A lysine on a β-strand gave this face of the target its most distinctive character. Together with an arginine and a second lysine from a nearby helix, it formed a positively charged patch beside a loop and a helix that offered mostly greasy or neutral surface. The target was a glutaredoxin from Cyanophyceae, and the binder was a three-helix miniprotein of 78 residues. Every structure described here was modelled, and every statement about binding is a computed prediction with no laboratory affinity measurement behind it.

Target sequence: MKITVVKKMKADGTLCRKSANVIDDLNRLGLVDQIDEFVVAEEHEPTSQGIALALKHNVDAAPFFIVEEGDSTRVYTTYFLFLKEIFNQEVSEDDEIAEIMAQNPDLSFI

Starting binder sequence: SEEAEEEFAAFGLTKEDIEELRRFLNEIFEVMIEELEEAKKSVSEDEEDELDDLFFKTMIRLLRAMIKKIQARRRRRQ

Folding the sequences together gives this model.
């Protein structure tokens, strides 16, 4: 199993807040050493490797997570779903739903 | 990078096509990034995240459209 995390870097050379929070959370959980590759999607470099991977996997958000197992590839755009399915972490359904709603604001209701 | 070139090669893009993407987008992205950063100064951190997400989504859509145009041009050359 090969796990790739694609993180978004802003034009000022810093990680976007969601990507930084994911890295911090992986560190807190002691899971960073189980990530095989970290790839950067640079906002100011549209041909960076992270952008190329987003195009390849039909993804328009970052961070996202690529999990390769034998001949199969799974792509997660929701961090809490990635934690739950890949690392068997207990993630509250409310946190997972909140993340999905934040990624898809047209699904929000007043 | 060589890894990025390999990924774009899967779309049928040559190194010259990749440079075309870079040239076309560099000036546009510089303006868009400046406007993004200016807009972020007057909003909350949560709204900054929403602006960053929208910018990334817009960038991906633009790139996808440009790649489709290059692929169409390449098919006509055959």
């Amino acid at each position: 199993m090969k796990i790739t995390v694609v993180k978004k870097m802003k034009a000022d050379g810093t990680l976007c807040r969601k990507s930084a929070n994911v890295i911090d959370d992986l560190n807190r959980l002691g899971l960073v050493d189980q990530i095989d590759e970290f790839v950067v999607a640079e906002e100011h470099e549209p041909t960076s490797q992270g952008i190329a991977l987003a195009l390849k996997h039909n993804v328009d958000a970052a961070p996202f997570f690529i999990v390769e197992e034998g001949d199969s590839t799974r792509v997660y755009t929701t961090y809490f779903l990635f934690l739950k399915e890949i690392f068997n972490q207990e993630v509250s359904e409310d946190d997972e739903i909140a993340e999905i709603m934040a990624q898809n604001p047209d699904l929000s209701f007043i | 990078s060589e890894e990025a070139e390999e990924e774009f090669a899967a779309f049928g893009l040559t190194k010259e096509d990749i440079e075309e993407l870079r040239r076309f987008l560099n000036e546009i992205f510089e303006v868009m990034i400046e406007e993004l950063e200016e807009a972020k100064k007057s909003v909350s951190e949560d709204e900054e995240d929403e602006l960053d997400d929208l910018f990334f989504k817009t960038m991906i859509r633009l790139l996808r459209a440009m790649i489709k145009k290059i692929q169409a041009r390449r098919r006509r050359r055959q």

The strand lysine was target K8, and its basic neighbors were R17 and K18. In the starting model, helix 3 of the binder faced this patch with a row of acids: E45 and D49 paired with R17, and D53 with K8 and K18. Binder F56, also on helix 3, lay across K8, A41, I51 and the D60–A62 loop. Helix 1 placed F8 and F11 against target A52, L55 and K56. Helix 2 ran along the target loop from E43 to T47, where binder R22 paired with E45. Each design below was compared with the parent sequence, meaning the best version reached by that point.

## Design 1: M59→S

The M59→S variant's predicted affinity for the target was maintained, and the parent sequence stayed as it was. M59 sat on helix 3 of the binder, where its long, flexible side chain rested on target E43 and I51. The much smaller serine made no lasting contact with the target. Since losing both contacts cost nothing in the prediction, the methionine had probably been contributing little.

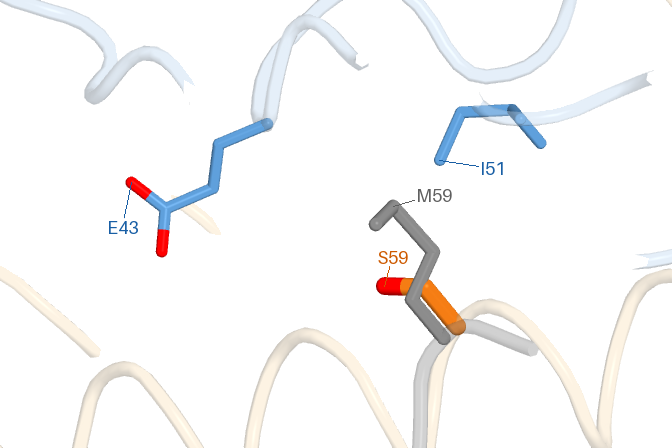
Close-up of M59→S, with the old side chain in gray, the new one in orange, and target residues E43 and I51 in blue. These views use one predicted model apiece and draw its polar contacts as dashes; a bond that most other predictions lack is treated as absent in the text.

## Design 2: F55→W

With F55→W, predicted binding came out about equal to the parent sequence, which was kept. F55, on helix 3, packed against target E43. Tryptophan held that packing and added a side-chain hydrogen bond to the backbone of E43. Elsewhere, binder I33 lost its contact with target A11. One aromatic ring had replaced another on the same residue, which may be why the extra hydrogen bond brought no visible advantage.

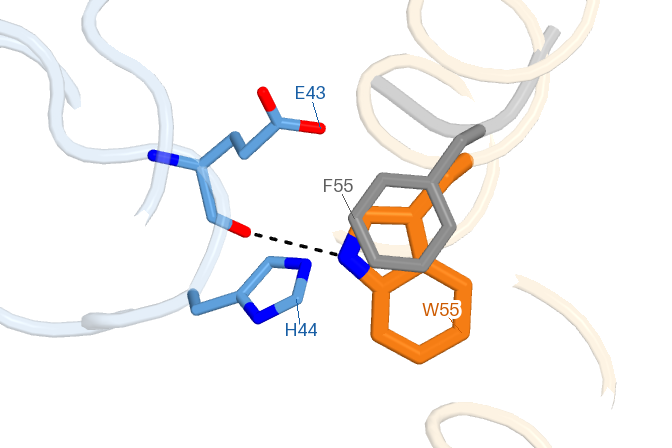
Close-up of F55→W beside target residues E43 and H44.

## Design 3: L25→H

L25→H, when placed in the parent sequence, favorably shifted predicted binding to the target by a clear margin, and the swap was carried forward. L25 sat on helix 2, where it touched only target P46. Histidine still packed on P46, but it also lay against H44 and formed a side-chain hydrogen bond to the backbone of E43. Nearby, binder F29 moved its contacts from P46 to E43 and H44, while I33 lost H44. The likely benefit was that histidine, being both aromatic and polar, could serve the proline and the exposed loop backbone together, which leucine could not.

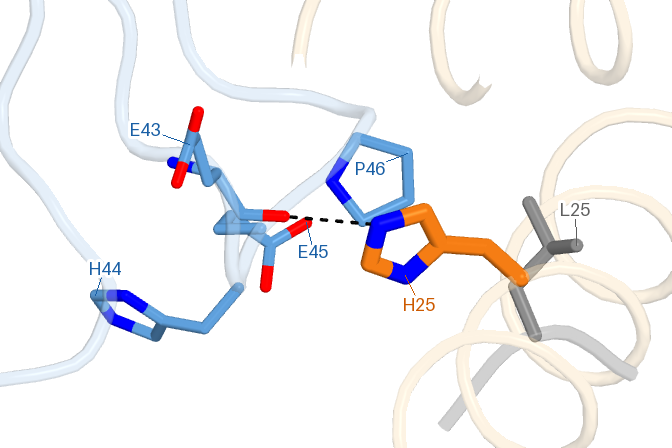
Close-up of L25→H at the target loop, showing E43, H44, E45 and P46.

## Design 4: E7→V

Following E7→V, the binder–target complex showed improved predicted binding, again by a clear margin, and valine joined histidine 25 in the parent sequence. E7, on helix 1, had formed a salt bridge with target K56 while packing on K56 and A52. Valine gave up the salt bridge but kept both packing contacts. Binder F11 lost its contact with K56. A plausible reading is that a small greasy side chain suited the neighborhood of A52 better than a charged one, even at the price of an ion pair.

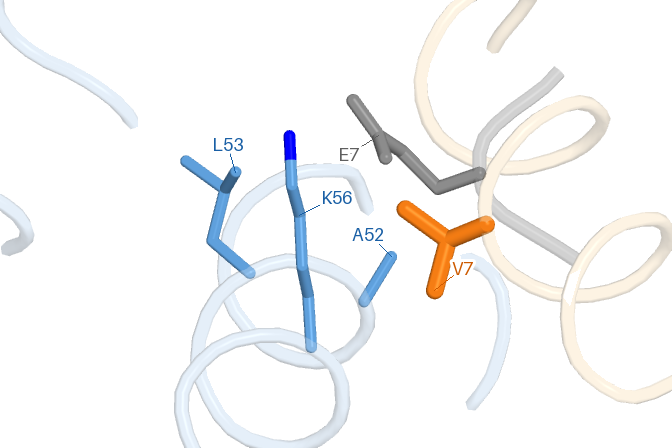
Close-up of E7→V beside target residues A52, L53 and K56.

## Design 5: K68→E

The K68→E variant's predicted affinity for the target was maintained, so the parent sequence did not change. K68 lay near the end of helix 3 and had no steady contact with the target. Glutamate had none either. Reversing the charge therefore altered nothing at the modelled interface, in keeping with a position outside the contact surface.

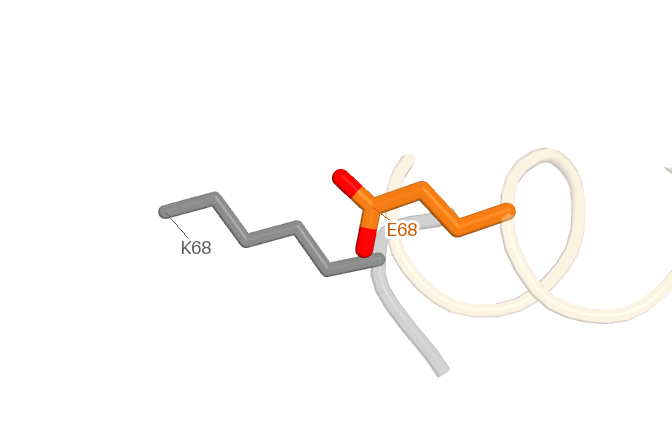
Close-up of K68→E, where no target residue is close enough to be drawn.

## Design 6: E47→L

With E47→L, predicted binding came out about equal to the parent sequence, which was retained. E47 was near the start of helix 3, among the acids that faced the basic patch, yet it did not itself contact the target. Leucine made no contact there either. The one recorded gain was remote: the side chain of binder R64 formed a hydrogen bond to the backbone of target A54. That addition did not register as a predicted improvement.

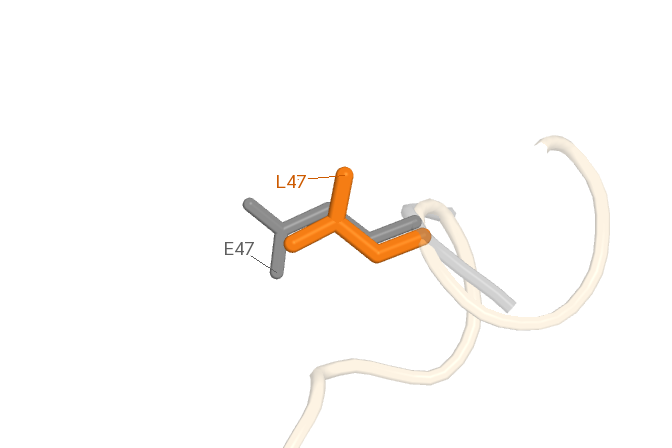
Close-up of E47→L, where no target residue is close enough to be drawn.

## Design 7: R22→T

R22→T, when placed in the parent sequence, left predicted binding to the target where it was, and arginine stayed. R22, on helix 2, formed a salt bridge with target E45 and packed on P46 and T47. Threonine, shorter and uncharged, kept only the contact with P46. The ion pair with E45 thus appeared to be worth little overall, perhaps because it lay on an exposed loop.

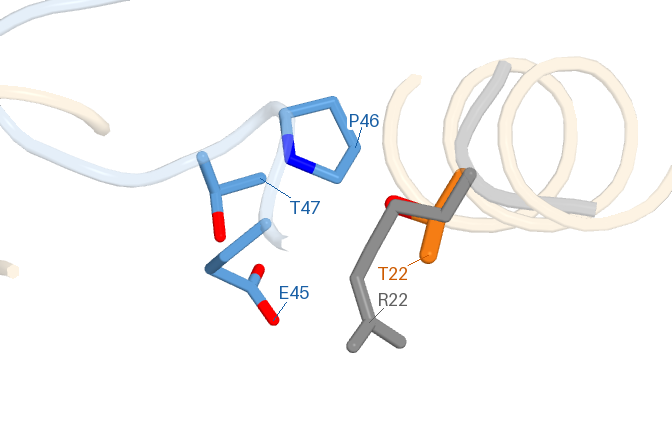
Close-up of R22→T beside target residues E45, P46 and T47.

## Design 8: R22→E

Following R22→E, the binder–target complex showed unchanged predicted binding, and the parent sequence was kept. This swap at the same helix 2 position went further than threonine, replacing the positive charge with a negative one. Glutamate sat close to target E45, a pairing of like charges, but it still packed on P46 and T47 and formed a hydrogen bond to T47. Those remaining contacts may have offset the unfavorable charge.

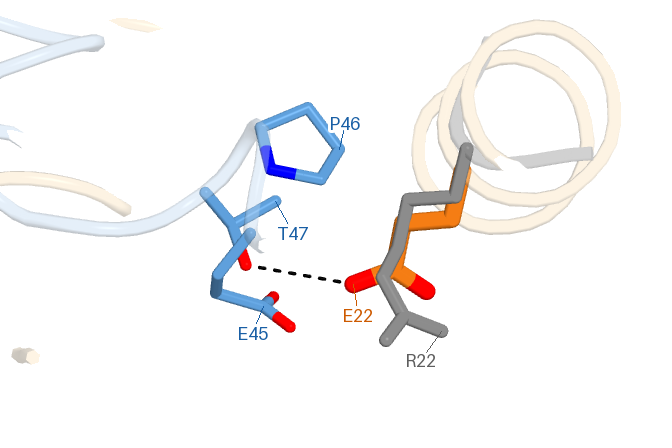
Close-up of R22→E beside target residues E45, P46 and T47.

## Design 9: I60→V

The I60→V variant's predicted affinity for the target was maintained, and isoleucine remained in the parent sequence. I60, on helix 3, packed on target I51 and D60. Valine, one carbon shorter, kept D60 but no longer reached I51. Binder R64 gained a side-chain hydrogen bond to the backbone of A54. The swap was a small one between two greasy, branched residues, which fits the small effect.

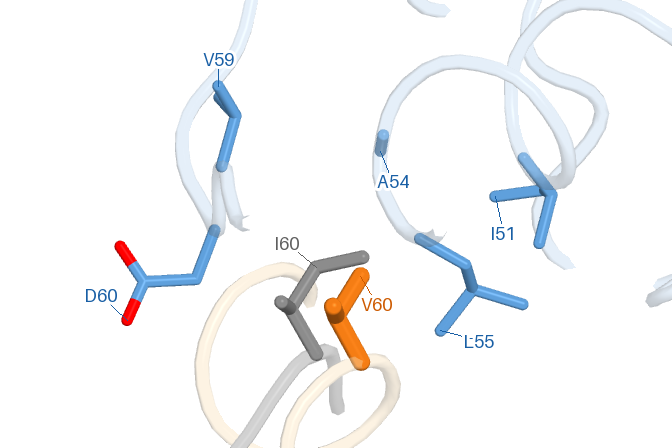
Close-up of I60→V beside target residues I51, A54, L55, V59 and D60.

## Design 10: K57→E

With K57→E, predicted binding came out about equal to the parent sequence, which went on unchanged. K57, on helix 3, packed on target D60. Glutamate packed there too, although it brought a negative charge close to the negatively charged aspartate. Like charges would normally be expected to repel, but no penalty appeared in the prediction, and the contacts do not say why.

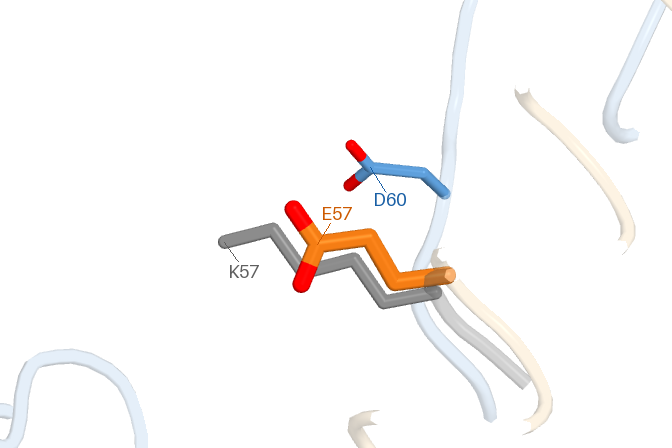
Close-up of K57→E beside target residue D60.

## Design 11: D46→N, D52→E and I67→Y

This design combined three swaps on helix 3: D46→N, D52→E and I67→Y. Placed together in the parent sequence, they shifted predicted binding to the target unfavorably, and by a large amount, so none was kept. D46 had made only marginal contact with target R17, and asparagine made none. At position 52 the backbone hydrogen bond to K8 survived. The longer glutamate also packed on K10, but it came close to E43, which has the same charge. I67 had packed on L55, and tyrosine lost that contact. The loss of greasy packing at L55 could have contributed, but the three swaps were never separated, so none can be blamed alone.

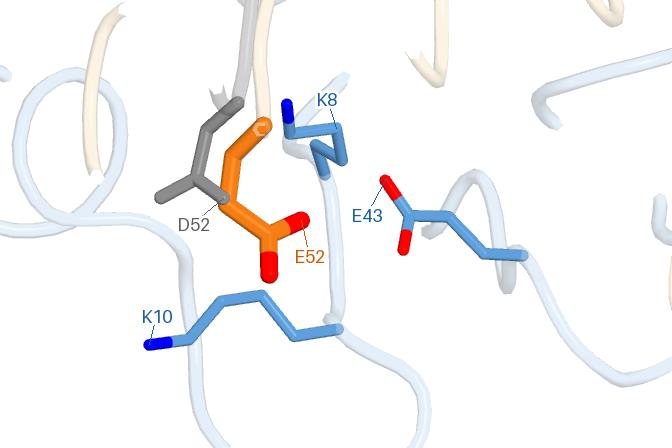
Close-up of D52→E beside target residues K8, K10 and E43.

## Design 12: R64→K

Following R64→K, the binder–target complex showed unchanged predicted binding, and arginine was retained. R64, toward the end of helix 3, packed on target N58 and formed side-chain hydrogen bonds to N58 and to the backbone of V59. Lysine kept only the hydrogen bond to N58. It also kept the positive charge, and that single polar contact may have been enough here.

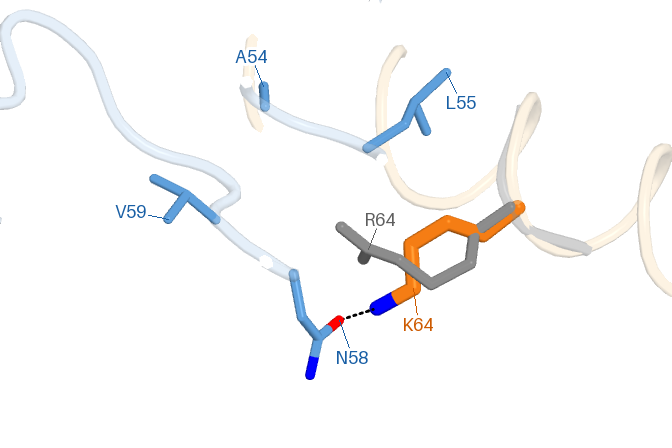
Close-up of R64→K beside target residues A54, L55, N58 and V59.

## Design 13: F11→D

The F11→D variant's predicted affinity for the target decreased clearly, and phenylalanine stayed. F11, on helix 1, packed its aromatic ring on target L55. Aspartate, small and negatively charged, made no steady contact at all. Binder R64 gained a hydrogen bond to the backbone of A54, which did not make up the difference. The simplest inference is that L55 needed a greasy partner, and a charged side chain could not be one.

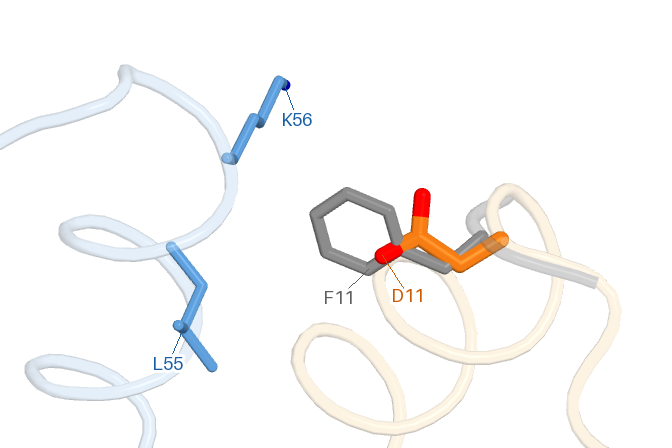
Close-up of F11→D beside target residues L55 and K56.

## Design 14: R22→F, D53→Q and F56→T

This design combined R22→F on helix 2 with D53→Q and F56→T on helix 3. With all three, predicted binding came out far weaker than for the parent sequence, and none was carried forward. Phenylalanine 22 lost the salt bridge with target E45 but still packed on E45 and P46. Glutamine 53 lost the salt bridge with K18 and made only slight contact with it. The broadest change was at position 56. Phenylalanine had packed on K8, E43, I51, D60, A61 and A62, whereas threonine kept K8 and E43, partly through hydrogen bonds, and lost the rest. Giving up so much aromatic surface probably hurt, though the shared result cannot be divided among the swaps.

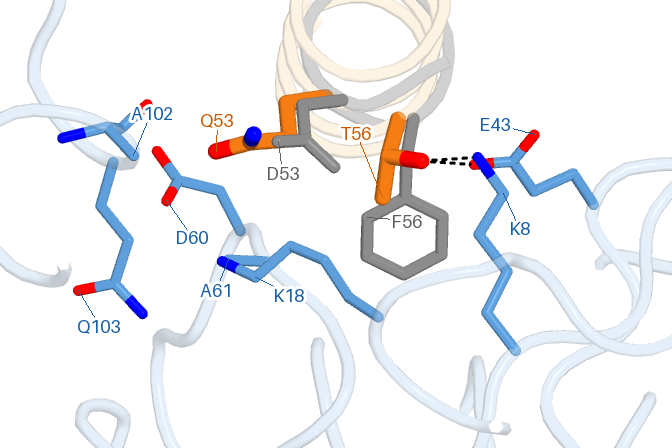
Close-up of F56→T and D53→Q beside target residues K8, K18, E43, D60, A61, A102 and Q103.

## Design 15: F29→L

F29→L, when placed in the parent sequence, left predicted binding to the target where it was, and phenylalanine remained. F29, on helix 2, packed on target A11, E43 and H44. The smaller leucine kept only H44. Binder D52 gained packing on K10, and R64 gained a hydrogen bond to the backbone of A54. A greasy side chain touching H44 seemed sufficient at this position, with or without an aromatic ring.

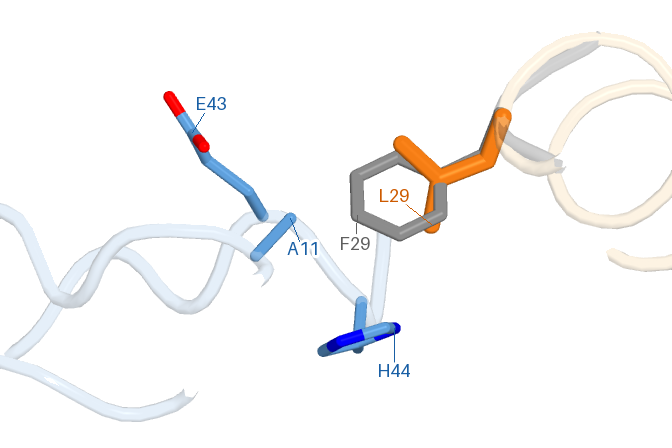
Close-up of F29→L beside target residues A11, E43 and H44.

## Design 16: E5→A, E6→A and M59→L

This design combined E5→A and E6→A on helix 1 with M59→L on helix 3. Following these swaps, the binder–target complex showed improved predicted binding, by a clear margin, and all three entered the parent sequence. Neither glutamate had touched the target, and neither alanine did. M59 had packed on target E43, and leucine did the same. Elsewhere, binder R22 exchanged its packing on T47 for a hydrogen bond to it, and H25 gained packing on H44. These modest changes do not explain the gain, and no variant showed which swap was responsible.

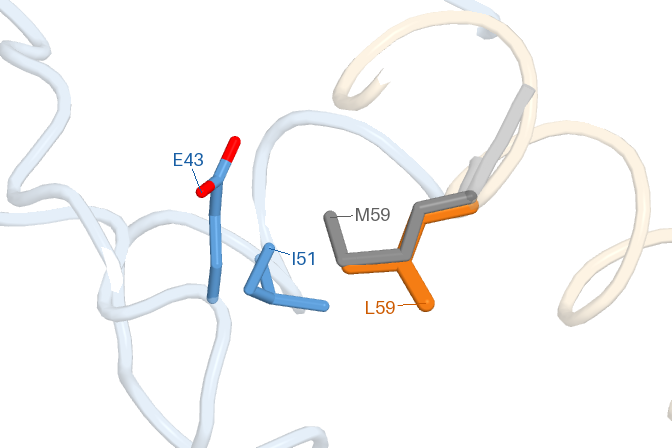
Close-up of M59→L beside target residues E43 and I51.

## Design 17: R64→K

The R64→K variant's predicted affinity for the target was maintained, and arginine was kept once more. This repeated the earlier helix 3 swap, now in the improved parent sequence. Arginine packed on target N58 and formed a hydrogen bond to it. Lysine kept the hydrogen bond and packed on L55 instead. As before, the shared positive charge and the surviving contact with N58 probably made the two residues interchangeable.

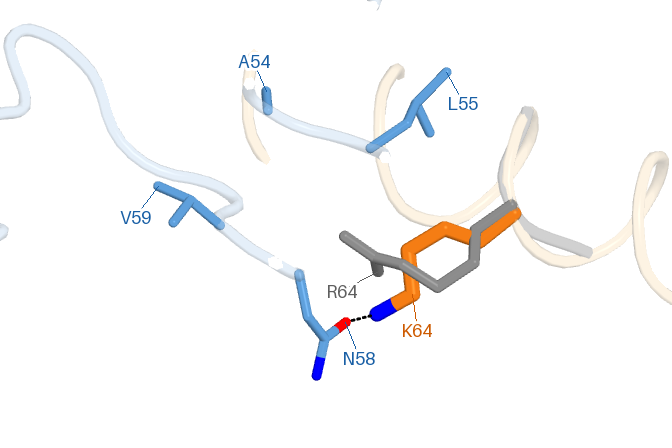
Close-up of R64→K beside target residues A54, L55, N58 and V59.

## Best design

The best design was the parent sequence as it stood after design 16. It carried E5→A, E6→A, E7→V, L25→H and M59→L, and its predicted binding was far stronger than that of the starting binder.

Best binder sequence: SEEAAAVFAAFGLTKEDIEELRRFHNEIFEVMIEELEEAKKSVSEDEEDELDDLFFKTLIRLLRAMIKKIQARRRRRQ

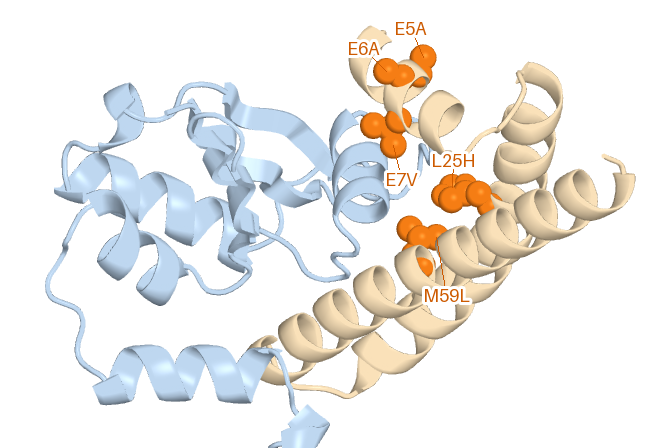
The whole complex, with the target in pale blue, the binder in pale orange, and the side chains that differ from the start shown as orange spheres.

## What this target wants from a binder

The predictions favor greasy side chains on helix 1 facing target A52, L55 and K56. Position 11 gave the clearest evidence, since exchanging its phenylalanine for aspartate alone weakened predicted binding. At position 7, valine was preferred to glutamate even though a salt bridge with K56 was lost. F8 packed on the same surface but was never varied.

Along the loop from E43 to P46, the predictions favor histidine at position 25, where it combined packing with a hydrogen bond to the backbone. Its neighbors were more forgiving. Position 22 accepted threonine or glutamate, and position 29 accepted leucine.

On helix 3, the model set acids at positions 45, 49, 52 and 53 against R17, K8, K10 and K18, and a broad aromatic residue at position 56. This is a sensible match of charge and shape, but the evidence is indirect. E45 and D49 were not tested, and changes at 52, 53 and 56 were tried only in combinations. Keeping D53 and F56 is prudent, because the design that replaced both, along with R22, fared far worse. The same caution applies to I67, whose packing on L55 disappeared in another poor combination.

Positions 55, 57, 60 and 64 tolerated the close or charge-altering swaps tried there, so they look like places to adjust other properties. Position 59 accepted serine without loss, while leucine appeared only in a successful combination whose cause remains open.

What the predictions most clearly advise against is a charged side chain buried against L55. Like charges near E45 or D60 carried no predicted penalty, so loss of greasy contact with the helix around L55 looks like the greater risk.